# Reading a Protein Surface: A Small Helical Binder on a DinB-Family Target

One tryptophan stands out at this site. It is the only one in the whole target, and it sits in a surface loop with histidines, an arginine and a leucine among the other residues of the site. Farther along are a tyrosine, a lysine and a stretch rich in proline. A binder therefore meets greasy, aromatic and positively charged ground on one surface.

The target is a DinB superfamily protein from Thermoactinomycetaceae. Proteins of this family are typically bundles of helices, and many hold a metal ion through histidines.

Target sequence: MTHLQQIRTALLEELQPLSNEQYNMKPDSSRWSIAQVLDHLILTERYIVSMISKVAKENELSHTPDKPIHFVADRSRKVEAPDRLSPKADYYAKEELVQKLEQTRKRTQSFIAEHKEEELIKRSMPHPALGDLNLKQYIEFIGYHEERHLTQIRELKEIIAKK

The binder is a minibinder: a short N-terminal loop followed by two helices, called helix 1 and helix 2 here.

Starting binder sequence: SRNLFSLSVIKMMVAAARLPIRDMAQEYGEEGEKIAKELVKRMVRRLIRDYEEAGVNPEVVEYLKKVLEELNQ

The two are predicted to dock like this:
């Protein structure tokens, strides 16, 4: 909860001074623009919240130990999204992306507000690398995933400043 | 068998689980892809066992077997 909010605040601060042109500048043909990174964040968060919302309604209770998912934020393990979560356009309007970031986070916050922490930790889903994760750990993943891409955005801003 | 899911949830889980395969291939080459695929296959095989033991939702088992075939390619 607190980490998720802290990362979003830092992300929005990094984005505030950027123009539409800077949002859409690709470092090269193979890497994402800042706008494309943001679209990926939006799609990933929506997908996770939809999945955990269905599980919260449909599944019997279970318990899962806490796991070290914070390493998802580590940029030394660089990854690219699959096509389903890859950005869907080459150009984005800054205002539209910021609105979608906010709308998506509101859905996430509504899900969190609608469930007690005890309810979230009592349901889990398999994760291929980490074993079973509970729904609280999947929400925490959203924050660490965003933190990973915040680091990427900071790197992209450095590239943009040198051009 | 405690965590039996609907087909729609299973499809969402598989999609999420496959996210890192391409990423690991691009970061760590063919070995990274192989590791990521094997982790997903292991999760899928566990899910198949759970549903077969429970004797329910044959459509989930059929879908998961198809996913396993795709990953073996």
């Amino acid at each position: 909860m607190t980490h998720l909010q802290q990362i979003r605040t830092a992300l929005l601060e990094e984005l505030q001074p950027l123009s539409n042109e800077q949002y859409n500048m690709k470092p090269d043909s193979s890497r994402w623009s800042i706008a494309q990174v943001l679209d990926h964040l939006i799609l990933t968060e929506r997908y996770i919240v939809s999945m955990i919302s269905k599980v919260a309604k449909e599944n019997e209770l279970s318990h899962t130990p806490d796991k070290p998912i914070h390493f998802v934020a580590d940029r030394s393990r660089k990854v690219e999204a699959p096509d389903r979560l890859s950005p869907k356009a080459d150009y984005y309007a800054k205002e539209e992306l910021v609105q979608k970031l906010e709308q998506t986070r509101k859905r996430t916050q509504s899900f969190i507000a609608e469930h007690k922490e005890e309810e979230l930790i009592k349901r889990s889903m398999p994760h291929p690398a980490l074993g079973d994760l509970n729904l609280k750990q999947y929400i925490e993943f959203i924050g660490y995933h965003e933190e990973r891409h915040l680091t990427q955005i900071r790197e992209l801003k450095e590239i943009i400043a040198k051009k | 068998s405690r965590n039996l899911f609907s087909l729609s949830v299973i499809k969402m889980m598989v999609a999420a689980a496959r996210l890192p395969i391409r990423d690991m291939a691009q970061e760590y080459g063919e070995e990274g892809e192989k590791i990521a695929k094997e982790l997903v296959k292991r999760m899928v095989r566990r899910l198949i066992r759970d549903y077969e033991e429970a004797g329910v939702n044959p459509e989930v088992v059929e879908y998961l077997k198809k996913v396993l075939e795709e990953l073996n390619q």

Every structure and every outcome below is a computer prediction; nothing was measured in a laboratory. Each design is compared with the current lead, the best-scoring design up to that point.

## The N-terminal loop and helix 1

The first design carries p.Asp23Ser. Asp23 sits in helix 1 of the binder and makes no steady contact with the target in the starting model. The design scores below the current lead, which stays as it was. Ser23 cannot be placed with confidence. The mutation swaps a negative charge for a small neutral group, but with no contact to lose, the contacts do not explain the drop.

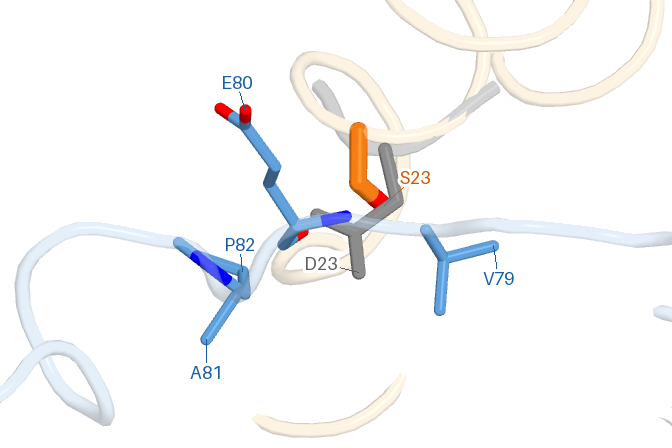
Close-up of p.Asp23Ser near target residues Val79, Glu80, Ala81 and Pro82, with the old side chain in gray, the new one in orange and the target in blue. Dashes in these pictures mark polar contacts in a single prediction; the text follows the consensus of the predictions, so the two can differ.

Next comes p.Asn3Ile, in the binder's N-terminal loop. Asn3 hydrogen-bonds to Ser62 of the target. With isoleucine there, the design is a poorer predicted binder, and the lead is unchanged. The model gives no trustworthy placement for Ile3. A likely reason is polarity: isoleucine's side chain cannot form the hydrogen bond that asparagine made.

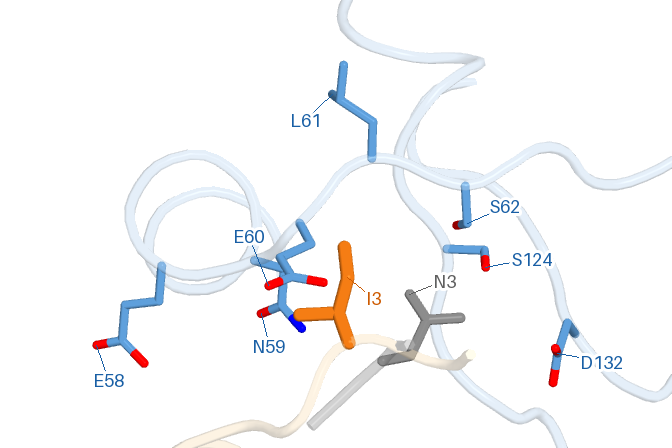
Close-up of p.Asn3Ile, laid onto the earlier design's pose, near target residues Asn59, Ser62 and Ser124.

The mutation p.Met13Ile falls in helix 1, where Met13 lies against Met51, Met125 and Pro126 of the target. This design scores above the current lead and replaces it. Ile13 rests against the same three residues, so the contacts alone do not account for the gain. Isoleucine keeps the greasy character of methionine in a more compact, less flexible side chain, which may suit this spot.

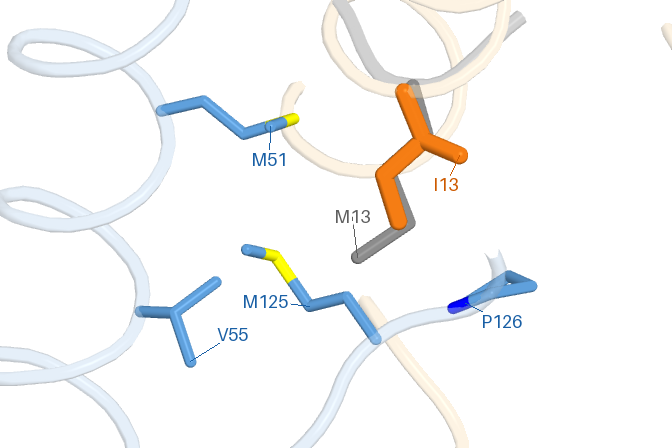
Close-up of p.Met13Ile with target residues Met51, Val55, Met125 and Pro126.

Two mutations then arrive together, p.Phe5Ile + p.Val9Leu. Phe5, in the loop, touches Val55, Met125 and Pro126 of the target, while Val9, in helix 1, lies against Lys54. The pair scores far below the current lead and is not carried forward. Neither new side chain has a reliable position in the model. The loss of Phe5's aromatic ring may matter, but nothing here separates its effect from that of the longer side chain at position 9.

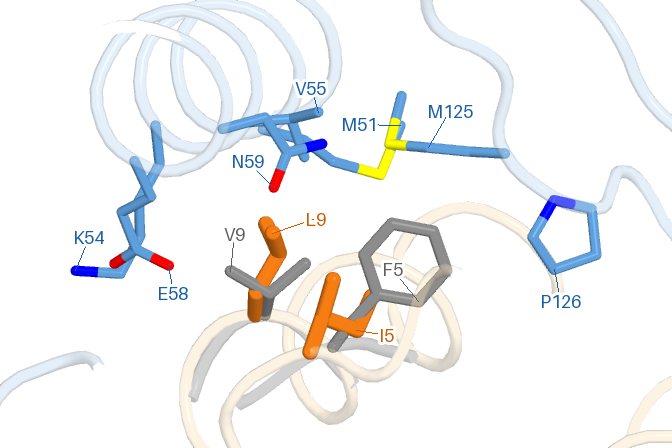
Close-up of p.Phe5Ile + p.Val9Leu, laid onto the earlier design's pose, near target residues Lys54, Val55, Met125 and Pro126.

At the neighboring loop position, p.Leu4Val trims a greasy side chain slightly. In the current lead, Leu4 has no steady contact with the target. The new design scores about level with the lead, which is kept. Val4 only grazes Ser62. A small change in size at a place with so little contact would be expected to matter little.

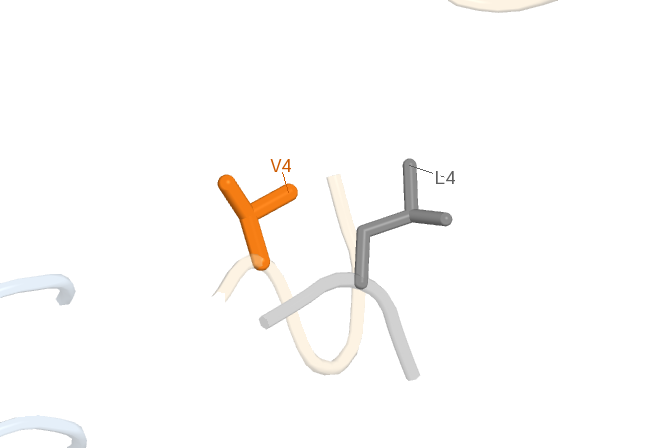
Close-up of p.Leu4Val, where no target residue is close enough to be drawn.

## The proline stretch

Helix 2 brings Leu39 against Pro128 and Ala129 of the target. The mutation p.Leu39Glu puts a negative charge in its place. The predicted binding is essentially unchanged, and the current lead stays. Glu39 still lies against Pro128 and Ala129, which fits the even result. The charge seems to be tolerated here, perhaps because the longer side chain can keep its charged end away from these nonpolar neighbors.

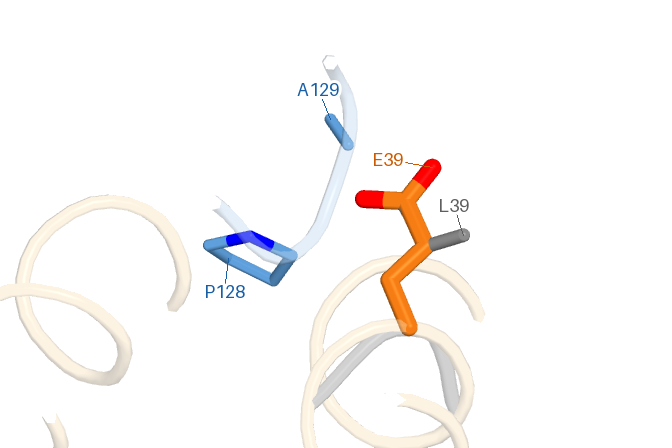
Close-up of p.Leu39Glu, with the old binder laid onto the new pose, beside target residues Pro128 and Ala129.

The next design combines p.Ala17Ile + p.Tyr28Gln, both in helix 1. Ala17 rests against Pro128 of the target, and Tyr28 makes only slight contact with Arg148. Together they give a much poorer predicted binder, so the lead stands. Neither new residue is placed with confidence. Isoleucine may be too large beside the proline, but the loss of the tyrosine ring could equally contribute, and the pair does not tell them apart.

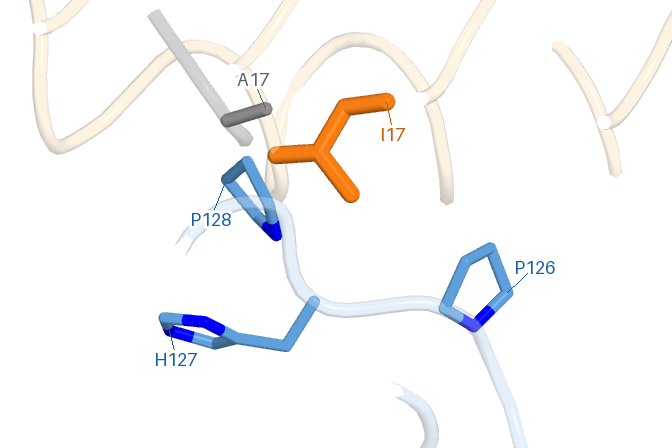
Close-up of p.Ala17Ile with target residues Pro126, His127 and Pro128.

## The serine and lysine patch

Back in helix 1, p.Met12Asp exchanges a long greasy side chain for a short acidic one. Met12 lies against Ser50 and Met51 of the target. The design is a better predicted binder than the current lead and takes over as the lead. Asp12 hydrogen-bonds to Ser50, touches Met51 and forms a salt bridge with Lys54. The pose also shifts: the binder's Ser8 now hydrogen-bonds to Lys54, and its Val9 meets Val55. The likely reason is charge, since an acid suits a lysine better than methionine does.

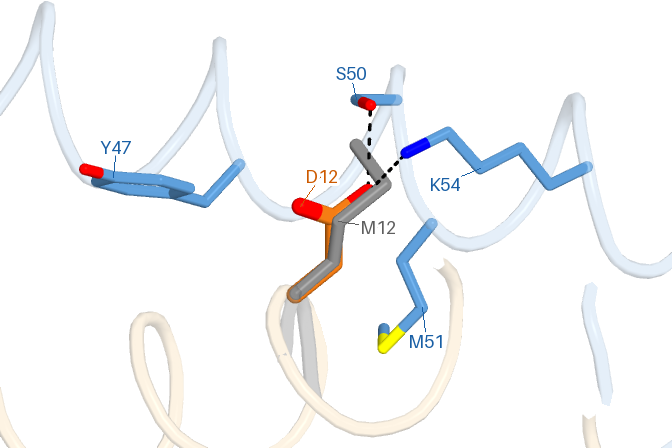
Close-up of p.Met12Asp, with the old binder laid onto the new pose, beside target residues Ser50, Met51 and Lys54.

The following design joins p.Tyr28Ala in helix 1 to p.Leu47Asp in helix 2. In the new lead, the side chain of Tyr28 hydrogen-bonds to the backbone of the target's Arg77 and lies against Arg77, Lys78 and Val79. Leu47 rests against Pro126. The double mutant falls far below the lead and is dropped. Neither replacement has a dependable position. One mutation removes an aromatic ring and the other puts a charge beside a proline. Either could hurt, and their shares remain unknown.

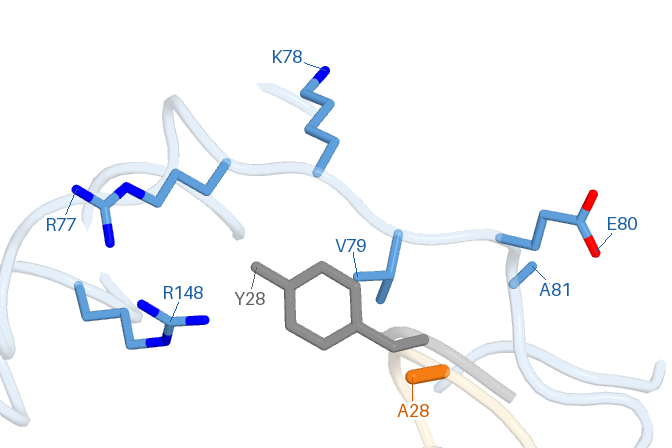
Close-up of p.Tyr28Ala with target residues Arg77, Lys78, Val79 and Arg148.

## The tryptophan and histidine corner

The mutations p.Arg22Ala + p.Asp23Glu are neighbors in helix 1. Arg22 lies against Trp32 of the target, and Asp23, which lacked a steady contact in the starting model, now hydrogen-bonds to His149. The design scores far above the current lead and becomes the new one. Glu23 touches Trp32, His40 and His149, hydrogen-bonds to both histidines and forms a salt bridge with Arg148, while Ala22 sits against Trp32 and Ser86. The pose moves as well: the binder's Arg18 gains contact with Leu85, and Val40 loses Pro128. Glutamate's extra length probably helps it reach more partners, though the two mutations were not tested apart.

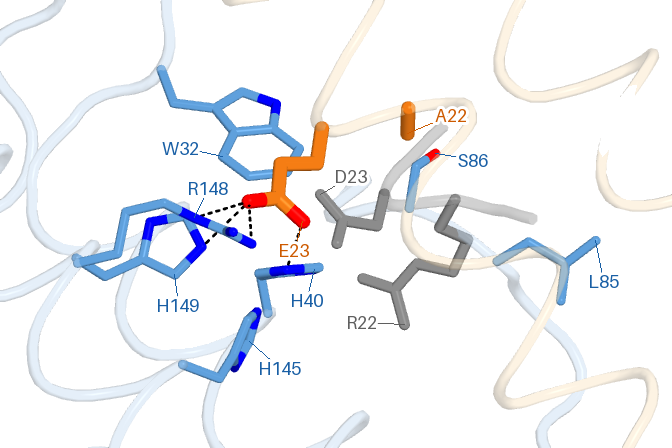
Close-up of p.Arg22Ala + p.Asp23Glu with target residues Trp32, His40, Arg148 and His149.

## The tyrosine patch and its surroundings

Position 16, in the middle of helix 1, faces Tyr47 of the target. The mutation there is p.Ala16Gly, and Ala16 makes only light contact with that tyrosine. The design scores far below the current lead, which is retained. Gly16 touches Tyr47 just as lightly, while the pose shifts and the binder's Glu23 loses Trp32. The local contact does not explain so large a fall. Glycine, with no side chain to speak of, may make the helix more flexible.

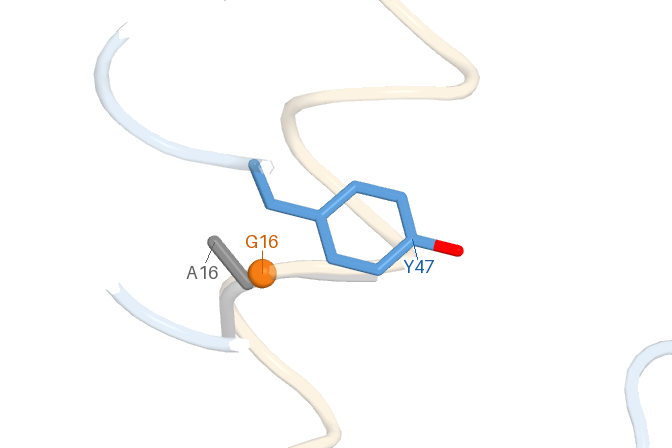
Close-up of p.Ala16Gly beside target residue Tyr47.

In helix 2, p.Met43Tyr replaces a flexible side chain with an aromatic one. Met43 lies against Pro126 and Pro128 of the target. The outcome is a far poorer predicted binder, and the lead does not change. The model finds no reliable position for Tyr43. The ring is bulkier and more rigid than methionine and carries a polar hydroxyl, so it may simply not fit against these prolines.

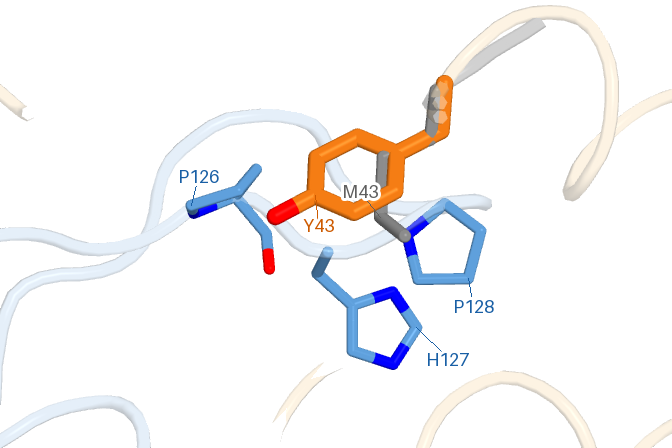
Close-up of p.Met43Tyr, laid onto the earlier design's pose, near target residues Pro126, His127 and Pro128.

Position 16 comes up again with p.Ala16Ile. The starting point is the same alanine, lightly touching Tyr47. This design scores above the current lead and is carried forward. Ile16 reaches Tyr47, Ile48 and Met51 of the target. In the binder's loop, the backbone of Leu4 now hydrogen-bonds to Arg123 and Phe5 touches the same arginine, while Asn3 loses a hydrogen bond to Ser124 and Phe5 loses Pro126. The likeliest reason for the gain is the larger greasy surface that isoleucine offers to this patch.

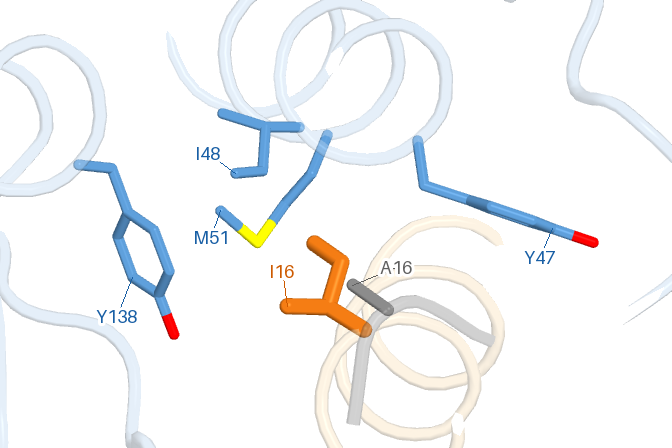
Close-up of p.Ala16Ile with target residues Tyr47, Ile48, Met51 and Tyr138.

One position in helix 1 touches several greasy residues at once: Leu19 lies against Leu43, Thr44, Tyr47 and Leu85 of the target. The mutation is p.Leu19Glu. Its predicted binding is far weaker, and the lead holds. Glu19 hydrogen-bonds to His40 instead, the pose shifts, and Asp12 loses its hydrogen bond to Ser50. One new polar contact apparently does not make up for putting a charge where a greasy side chain had nonpolar neighbors.

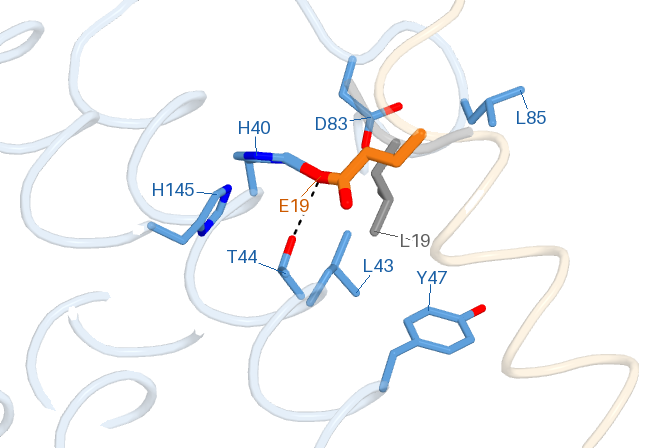
Close-up of p.Leu19Glu with target residues His40, Leu43, Tyr47 and Leu85.

Two mutations already seen singly now appear together, p.Leu4Val + p.Leu39Glu. In the current lead, the backbone of Leu4 hydrogen-bonds to Arg123 of the target, and Leu39 lies against Pro128 and Ala129. The combination ranks far below the lead and is set aside. Glu39 keeps its two neighbors, but Val4 has no steady contact, and Phe5 loses Arg123. Each mutation was close to neutral in an earlier lead, before the Arg123 contact appeared. The loss of that contact may weigh here, though the pair cannot show which mutation is responsible.

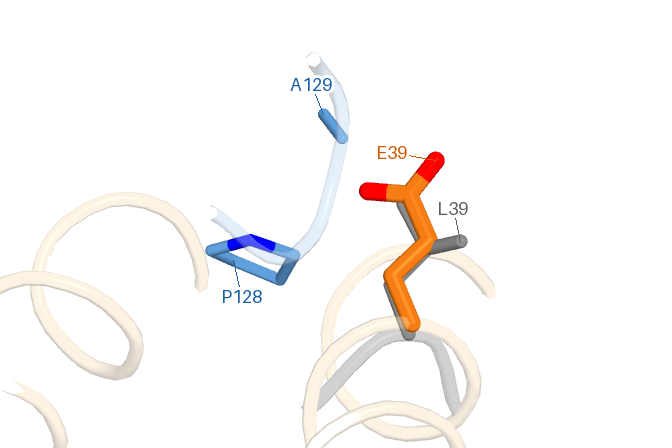
Close-up of p.Leu39Glu beside target residues Pro128 and Ala129.

## The charged edge

Two salt bridges are altered at once by p.Glu27Gln + p.Arg46Val. Glu27, in helix 1, pairs with Arg148 of the target, and Arg46, in helix 2, pairs with Asp132. The design comes out roughly even with the current lead, which is kept. Gln27 makes only slight contact with Gln152, and Val46 has no steady contact. Losing both bridges seems to cost little overall, though one mutation could be masking the other.

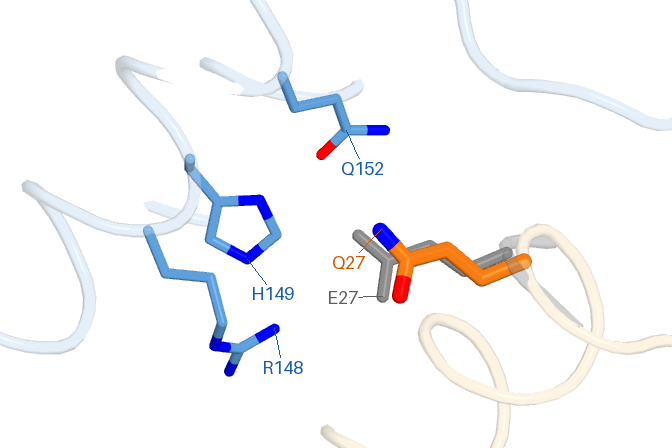
Close-up of p.Glu27Gln with target residues Arg148, His149 and Gln152.

Next, p.Ile16Met returns to the tyrosine patch, where Ile16 in helix 1 touches Tyr47, Ile48 and Met51 of the target. The design is a far poorer predicted binder than the lead, which remains in place. Met16 keeps Tyr47 and Ile48 but trades Met51 for His127 and Tyr138. Elsewhere, Leu4 loses its backbone hydrogen bond to Arg123, and Asp12 loses its hydrogen bond to the backbone of Met51. Both side chains are greasy, so shape is the likelier issue: methionine is longer and more flexible.

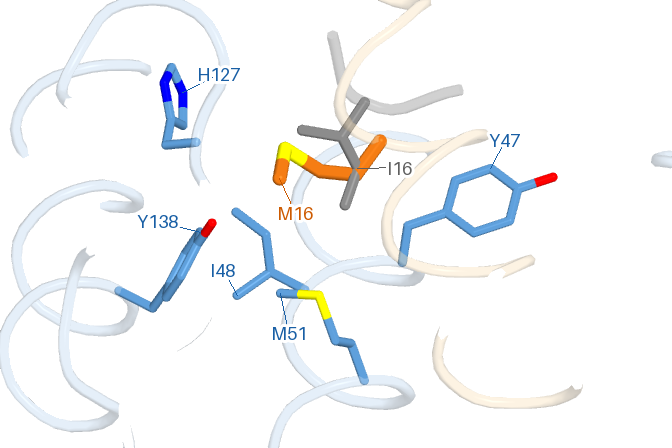
Close-up of p.Ile16Met with target residues Tyr47, Met51, His127 and Tyr138.

In helix 2, p.Leu47Ile makes a gentle change at a residue resting against Pro126 of the target. It neither gains nor loses noticeably, and the current lead stays. Ile47 touches the same proline. The two side chains are equal in size and similarly greasy, which fits the even result.

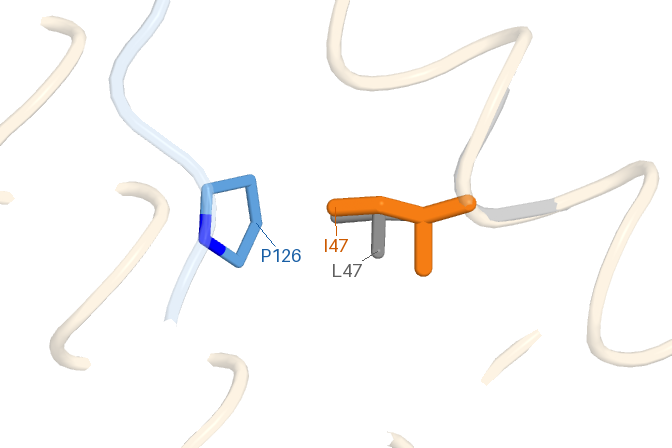
Close-up of p.Leu47Ile beside target residue Pro126.

The last design, p.Glu27Asp, shortens the acid in helix 1 that pairs with Arg148 of the target. It scores far below the current lead and is not adopted. Asp27 keeps the salt bridge, but the pose shifts: Leu4 and Phe5 lose Arg123, and Asp12 loses its hydrogen bond to the backbone of Met51. The shorter side chain may pull the helix out of place to hold on to the arginine, a tentative reading, since the bridge itself survives.

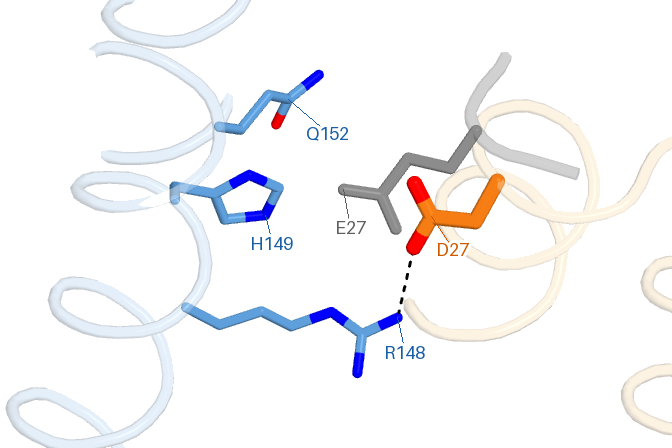
Close-up of p.Glu27Asp with target residues Arg148, His149 and Gln152.

## The best design

The overall best is the lead that entered this last comparison. It differs from the starting binder by p.Met12Asp + p.Met13Ile + p.Ala16Ile + p.Arg22Ala + p.Asp23Glu. It scores far above the start, and its interface is predicted with confidence.

Final binder sequence: SRNLFSLSVIKDIVAIARLPIAEMAQEYGEEGEKIAKELVKRMVRRLIRDYEEAGVNPEVVEYLKKVLEELNQ

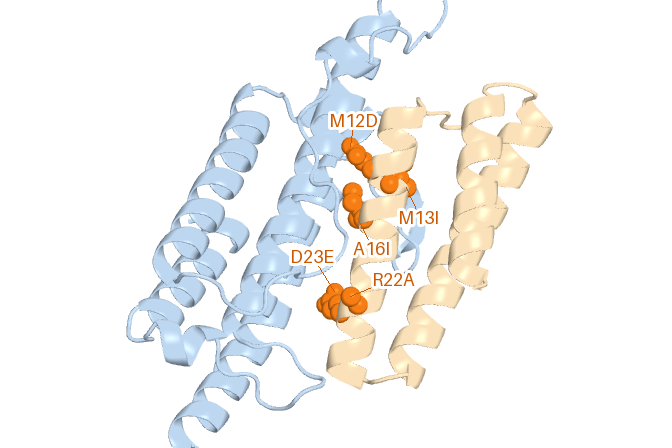
The whole final complex, with the target in pale blue, the binder in pale orange and the side chains that differ from the start as orange spheres.

## What this target wants from a binder

The predictions favor a helix 1 that alternates between greasy and acidic contacts. Next to the target's Tyr47, Ile48 and Met51, position 16 does best with isoleucine: alanine scores lower, glycine much lower than alanine, and methionine much lower than isoleucine. Filling this patch therefore seems to call for the right shape as well as greasiness. Position 13 also favors isoleucine over methionine, against Met51, Met125 and Pro126. Position 19 wants to stay leucine among Leu43, Tyr47 and Leu85, where glutamate is strongly disfavored.

Acids suit the positively charged spots. Aspartate at position 12 is favored beside Ser50 and Lys54. Glutamate at position 23 reaches His40, Arg148 and His149 near Trp32, and serine there scored below aspartate in the starting design. The large gain from glutamate came together with alanine at position 22, so the credit is shared. At position 27, glutamate is favored over aspartate, while glutamine was about even when combined with the loss of Arg46.

Along the prolines, helix 2 calls for modest, greasy side chains. Methionine at position 43 is strongly preferred to tyrosine, and position 47 accepts leucine or isoleucine. Position 39 tolerated glutamate on its own, but not alongside valine at position 4 in a later lead. In the loop, asparagine is favored over isoleucine at position 3.

Some warnings remain shared. Changing Phe5 with Val9, Ala17 with Tyr28, or Tyr28 with Leu47 was costly each time, so the cautious course is to keep all of these residues until each is tested alone. Above all, the predictions advise against placing a charge in the greasy patch around Tyr47, a bulky ring against Pro126 and Pro128, or a flexible or missing side chain at position 16.